The target is toluene tolerance protein from Rhodospirillales, possibly one domain of it: MEAIGRFTLGRYWNVATPAQQTEYQALFRKMVVNVYAQRFGDYKGQKFEVKSARPVGNEDVLVSSFIIPTDGSDNIQVDWRVRNRGGSFKIVDVLVAGVSMSVTQRSDFSSVIQRGGGKLDVLIDYLKQKS
The starting binder, a minibinder of 93 residues: MSSFRDRRRRRRRFRRIKDLARVLFQFAVLFDEYVGVDALDKLHDPDDVKEFISIFLQFFQELLRNAKNEDAFEKFQEKFLEKLEPLFAKINN
Every structure and every binding effect described here is a computational prediction, not a measurement.

The first variant carries three changes to the starting design, which serves as the first parent: L24D, K50F and A67Y. In the parent, the binder's L24, on helix 1, packs against the target's W80. K50, on helix 3, lies along the target's V50, S52 and A53, and A67, in a loop, touches the target's F40. With the parent as the baseline, the three changes together lower predicted affinity for the target by a wide margin. The model no longer settles on a reliable placement, so there are no new contacts to read. L24D puts a negative charge where a greasy side chain met an aromatic ring, a plausible cost, but the changes came together and none can be singled out. The parent stays as it was.

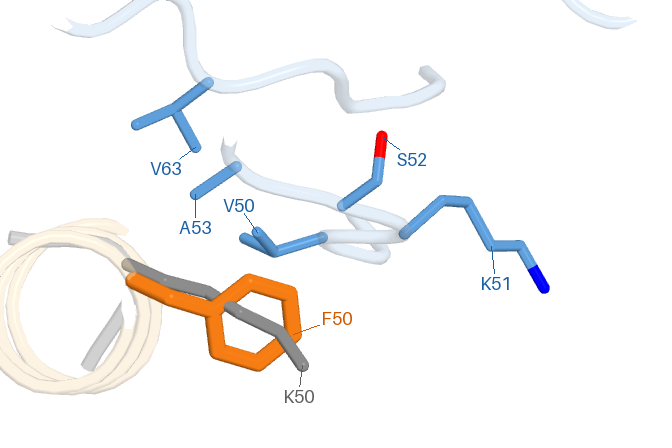
Close-up of K50F, with the old side chain in gray, the new one in orange and the target's V50, K51, S52, A53 and V63 in blue. Dashes in these pictures mark polar contacts in a single prediction; the discussion ignores those that don't recur across predictions.

The next variant combines F25I, V29I and I53Y. On helix 1, the binder's F25 packs against the target's D93, V94, M101 and S102, while V29 rests on I4. On helix 3, I53 sits among the target's V63, W80 and I91. The predicted affinity conferred by F25I, V29I and I53Y trails far behind that of the parent. Again the modelled pose is unreliable. Two of the changes alter well-packed side chains, F25 by removing an aromatic ring and I53 by adding a bulkier, more polar one. Either could be costly, but this variant cannot separate them. The parent is kept.

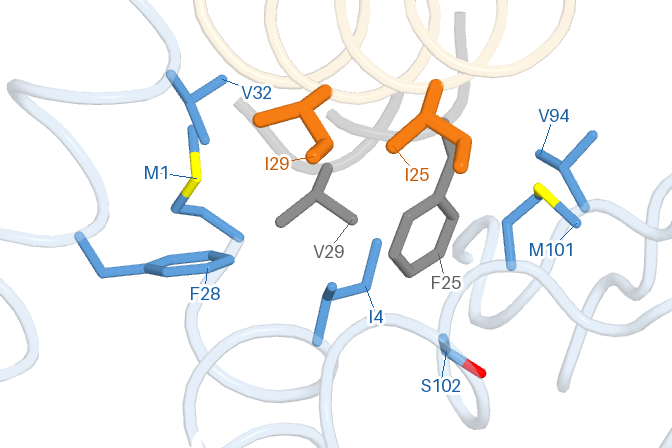
Close-up of F25I and V29I, with the target's M1, I4, F28, V32, V94, M101 and S102.

R16F is a single change on helix 1, at a residue that makes only marginal contact with the target's Y43. Assessed with R16F, the binder is predicted to perform like the parent. F16 now packs on the target's F40 and Q46, but the neighboring L20 gives up its backbone hydrogen bond to Y43 and its packing there. The aromatic gain is probably offset by that loss. The change is not carried forward.

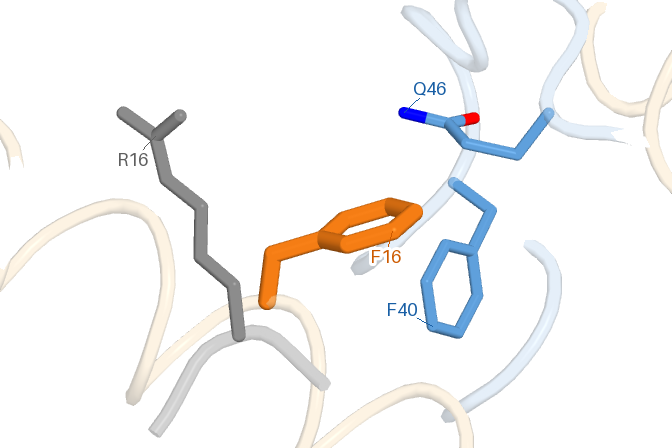
Close-up of R16F, with the target's F40 and Q46.

Another variant joins K18L, L40M and L57F. The binder's K18, on helix 1, comes only marginally near the target's M101. L40, on helix 2, packs on F89 and K90, and L57, on helix 3, packs on F48 and W80. Predicted binding affinity following K18L, L40M and L57F turns out unchanged. M40 keeps L40's packing and adds a backbone-to-backbone hydrogen bond with F89, while F57 reaches I67 as well as F48 and W80. All three new side chains are hydrophobic, which may be why the contacts largely survive. The parent remains in place.

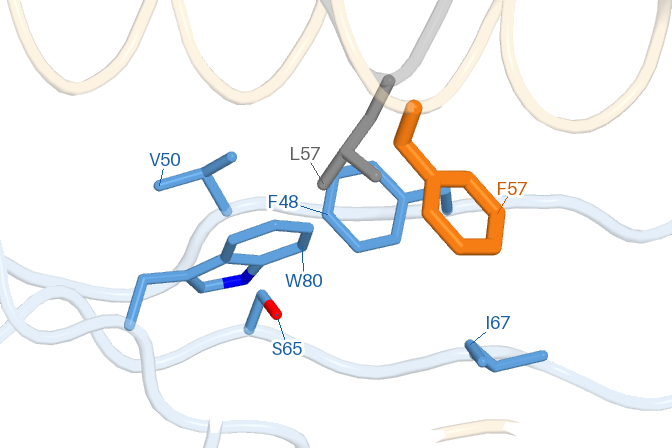
Close-up of L57F, with the target's F48, V50, S65, I67 and W80.

P46V acts at the start of helix 3, where the binder's P46 packs on the target's P55 and V61. P46V is worth a look, because it is predicted to improve binding to the target. V46 keeps both contacts and adds A53 and R54, and elsewhere the binder's R13 gains a salt bridge with D71. Valine is hydrophobic like proline, so it probably suits the same patch while touching more of it. P46V is carried forward, and this variant becomes the parent.

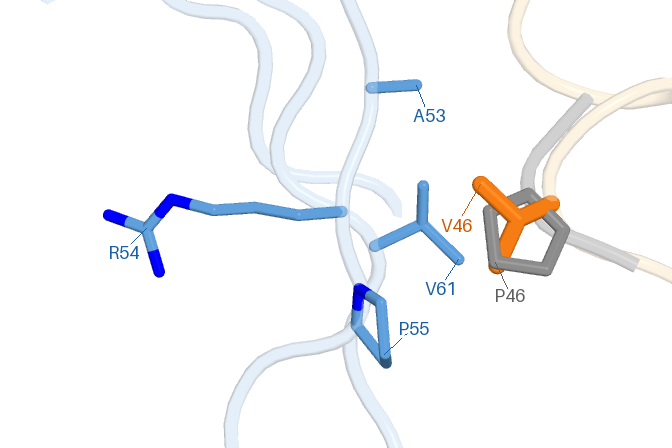
Close-up of P46V, with the target's A53, R54, P55 and V61.

On that parent, R8S and H44K are made together. R8, on helix 1, has no steady contact with the target, and H44, in the loop before helix 3, only grazes F89. Carrying R8S and H44K, the binder forms an interaction with the target that is predicted to be stronger than that of the parent. Yet S8 still touches nothing steadily, K44 still only grazes F89, and the binder's E33 even loses a salt bridge with the target's R29. The contacts do not explain the gain, nor say which change matters. Both are carried into the new parent.

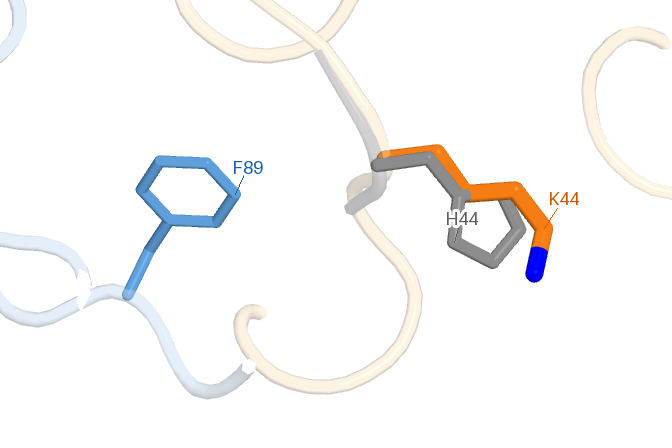
Close-up of H44K, with the target's F89.

V29I now appears alone. The binder's V29, on helix 1, packs on the target's I4. With the parent as the baseline, V29I is predicted to keep affinity for the target at baseline. I29 packs on F7 and F28 instead of I4. One hydrophobic contact seems to have been traded for others, as expected when a side chain grows slightly without changing character. The parent is retained.

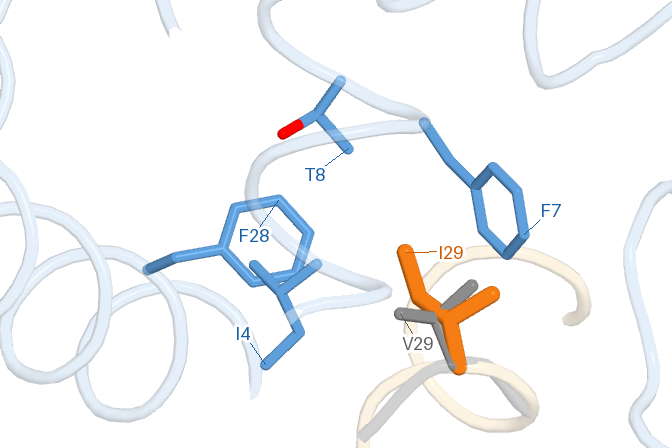
Close-up of V29I, with the target's I4, F7, T8 and F28.

L40A shortens a helix 2 side chain that packs on the target's F89. The predicted affinity conferred by L40A trails that of the parent by a large margin. A40 has no steady contact with the target, and the binder's D41 also loses its hydrogen bond to S88. As the only change, L40A is responsible for the drop. The likely reason is that alanine is too small to replace leucine's hydrophobic contact.
The parent is unchanged.

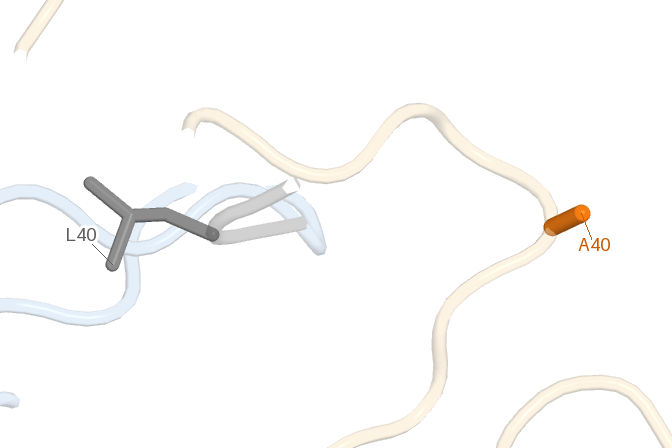
Close-up of L40A, with the old binder laid onto the new pose and no target residue close enough to be drawn.

S54Q and L57F sit on helix 3. The binder's S54 packs on the target's V50, and L57 on F48 and W80. Assessed with S54Q and L57F, the binder is predicted to underperform the parent. Locally the contacts grow: Q54 packs on F48 and V50 and its side chain hydrogen-bonds to the backbone of V50, while F57 adds I67. Elsewhere, R16 loses a backbone hydrogen bond to Y43, and L20 loses its packing on Q46 and F48. Those losses may outweigh the local gains, though the contacts do not settle it. Neither change is kept.

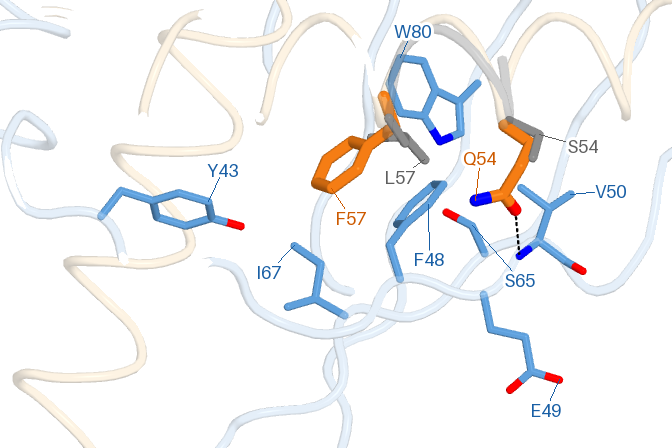
Close-up of S54Q and L57F, with the target's Y43, F48, E49, V50, S65, I67 and W80.

The next variant makes L24I, K44N and F73Y. The binder's L24 packs on the target's W80, K44 grazes F89, and F73, on helix 4, packs on V33 and Y36. Predicted binding affinity following L24I, K44N and F73Y turns out much lower. I24 still meets W80 and adds F48, but N44 has no steady contact, Y73 keeps only V33, and L20 no longer packs on Y43 or Q46. The polar hydroxyl of Y73 may fit poorly beside V33, but the three changes are not separated. The parent stands.

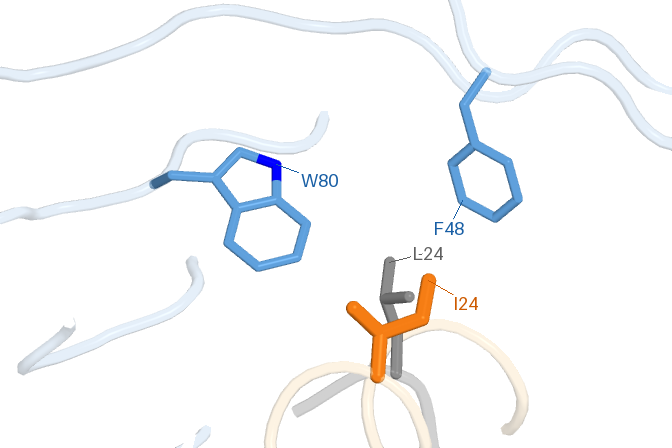
Close-up of L24I, with the target's F48 and W80.

V23M replaces a helix 1 residue that packs on the target's V35 and F40. V23M is worth a look, because it is predicted not to move binding to the target. M23 keeps both contacts and adds R39 and Y43. The longer side chain is still hydrophobic, so it probably fits here, but the extra contacts bring no predicted benefit. The parent keeps V23.

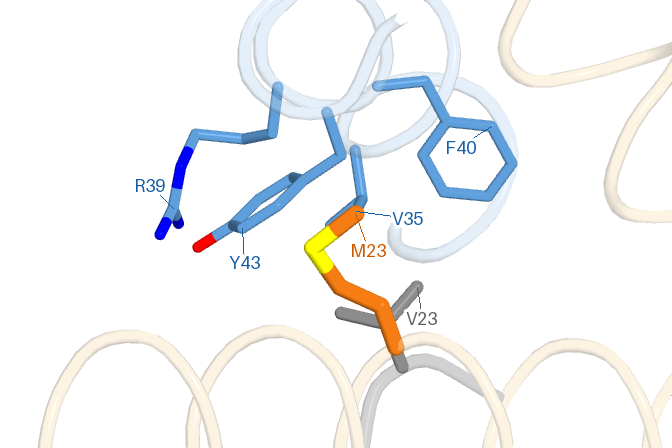
Close-up of V23M, with the target's V35, R39, F40 and Y43.

R16F returns, now with L30F and K50D. In the current parent, the binder's R16 makes a backbone hydrogen bond to the target's Y43 and packs on it. L30, also on helix 1, packs on R29 and V32, and K50 on V50, S52 and A53. Carrying R16F, L30F and K50D, the binder forms an interaction with the target that is predicted to be far weaker than that of the parent. No dependable pose emerges. R16F alone was neutral on the starting design, so suspicion leans toward the other two. D50 would set a negative charge beside hydrophobic V50, but nothing here isolates it. The parent is not replaced.

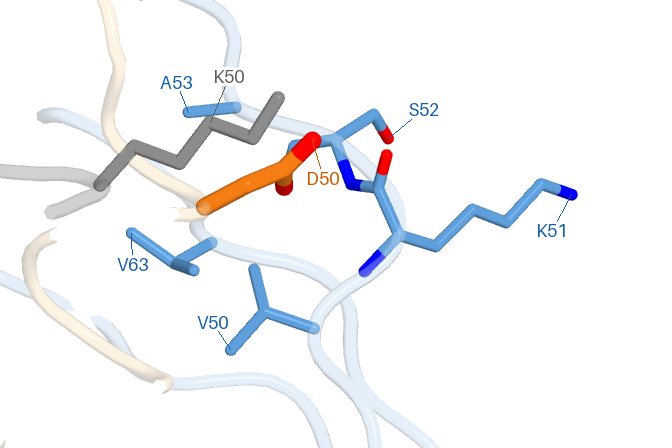
Close-up of K50D, with the variant laid onto the earlier design's pose and the target's V50, K51, S52, A53 and V63.

D41S changes a helix 2 residue that hydrogen-bonds to the target's S88. With the parent as the baseline, D41S is predicted to keep affinity for the target at baseline. S41 merely skims G87 and S88, so the hydrogen bond is gone. Serine is still small and polar, which may be enough at this spot. D41 stays in the parent.

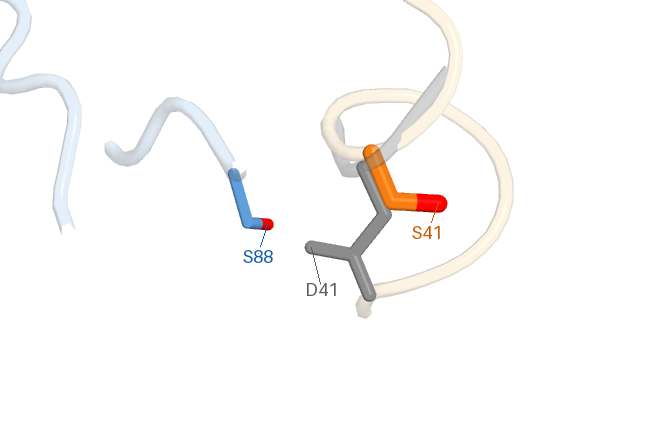
Close-up of D41S, with the target's S88.

L20M and Q26D both fall on helix 1. The binder's L20 packs on the target's Y43, Q46, F48 and I67, while Q26 packs on F28 and hydrogen-bonds to Q105. The predicted affinity conferred by L20M and Q26D trails that of the parent. M20 packs only on F40 and F48, whereas D26 keeps the hydrogen bond to Q105 and adds packing on V32. The thinner hydrophobic contact at position 20 is a likely contributor, though the new charge at 26 cannot be ruled out. Both changes are dropped.

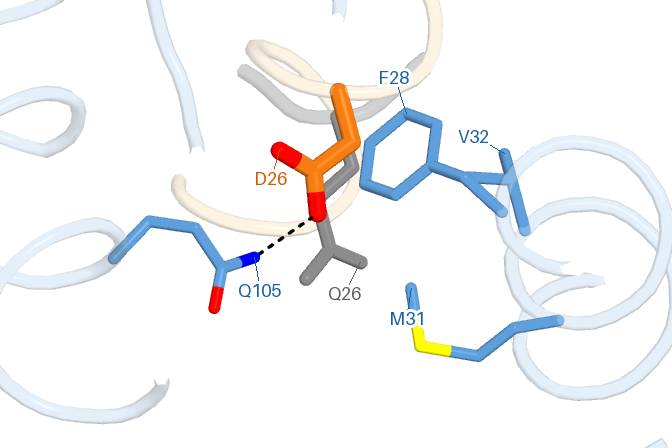
Close-up of Q26D, with the target's F28, M31, V32 and Q105.

V29K is paired with N66F. The binder's V29 packs on the target's I4, and N66, near the end of helix 3, makes a backbone hydrogen bond to Y36. Assessed with V29K and N66F, the binder is predicted to underperform the parent. K29 loses I4 and hydrogen-bonds through its side chain to the backbone of I91, while F66 keeps the backbone bond to Y36. A positive charge probably suits this hydrophobic spot less well than valine, although N66F may contribute. The parent holds.

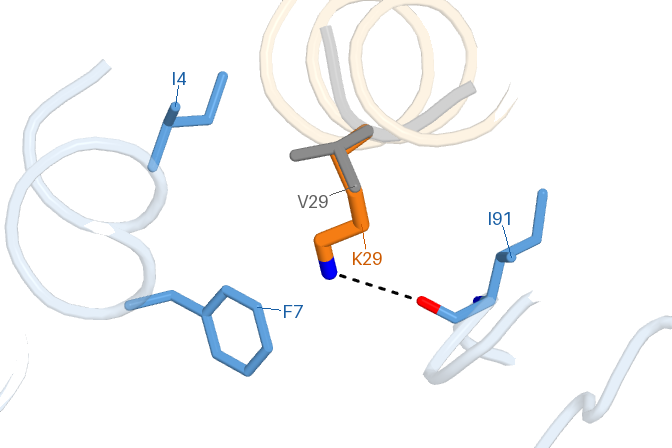
Close-up of V29K, with the target's I4, F7 and I91.

Three changes come together in A28L, V29I and K50M. On helix 1, the binder's A28 packs on the target's W80 and I91, and V29 on I4. On helix 3, K50 packs on V50, S52 and A53. Predicted binding affinity following A28L, V29I and K50M turns out higher. L28 packs on I4 and I91, I29 on I4, G5 and F28, and M50 on V50, S52 and V63. The larger or less polar side chains probably suit these hydrophobic surroundings. V29I was neutral alone, so the gain may rest on the other two or on the combination. All three are carried into the new parent.

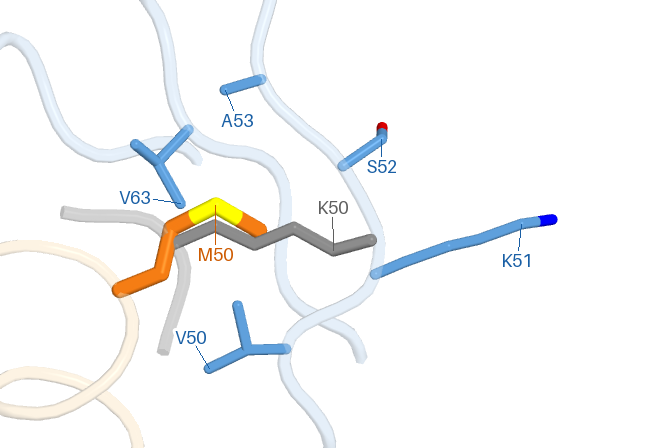
Close-up of K50M, with the target's V50, K51, S52, A53 and V63.

N69S, E70K and P86A lie away from the main contacts: N69 and E70 in a loop, P86 on helix 4, none steadily touching the target. N69S, E70K and P86A are worth a look, because together they are predicted to impair binding to the target severely. S69 and A86 still make no steady contact, and K70 just reaches the target's N34. Elsewhere, R16 loses its side-chain hydrogen bond to the backbone of R39 and its packing on F40, but other contacts are gained. The contacts do not account for so large a drop. The parent is unchanged.

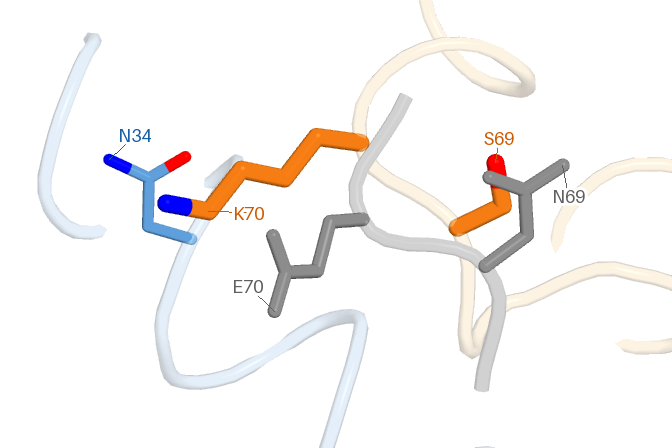
Close-up of N69S and E70K, with the target's N34.

The overall best is therefore the variant with A28L, V29I and K50M, built on P46V, R8S and H44K, and its predicted affinity is far above that of the starting design: MSSFRDRSRRRRRFRRIKDLARVLFQFLILFDEYVGVDALDKLKDVDDVMEFISIFLQFFQELLRNAKNEDAFEKFQEKFLEKLEPLFAKINN

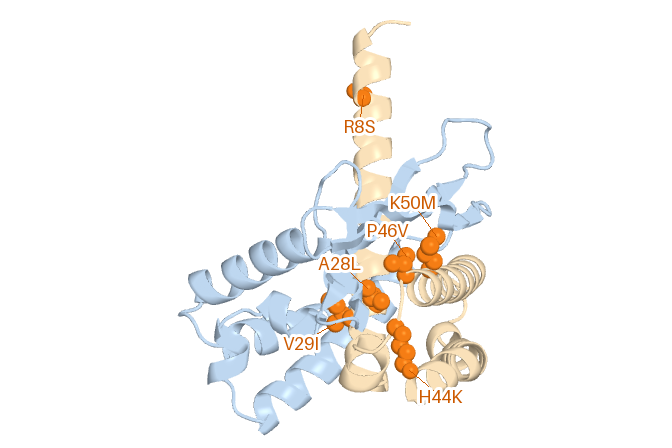
The whole final complex, with the target in pale blue, the binder in pale orange and the side chains that differ from the start as orange spheres.

What this target wants, as far as the predictions show, is a hydrophobic core framed by matched charges. On helix 1, they favor hydrophobic side chains at L24, F25, L28, I29 and L30, facing target residues such as I4, V32, W80 and I91. On helix 3, they favor the same at V46, V49, M50, I53, F56, L57, F60 and L64, against a surface that includes F48, V61, V63, W80 and F89. Around this core, the final model pairs the binder's R16 with the target's D42, D19 with R39, R22 with D108, and D32 and D41 with K90. These pairings fit by charge, but most were never tested, and D41S cost nothing in the predictions.

The clearest warning concerns L40: cutting it to alanine alone was very costly, while methionine was tolerated among other changes. The final model shows no notable contact from L40, so part of its value may be indirect. The predictions also advise against lysine at position 29 and acids at 24 and 50, though each was tried only in company. Positions 16 and 23 accept single hydrophobic replacements without gain. More contacts did not reliably mean stronger predicted binding, and residues far from the target, such as N69, E70 and P86, are best not assumed to be free to change.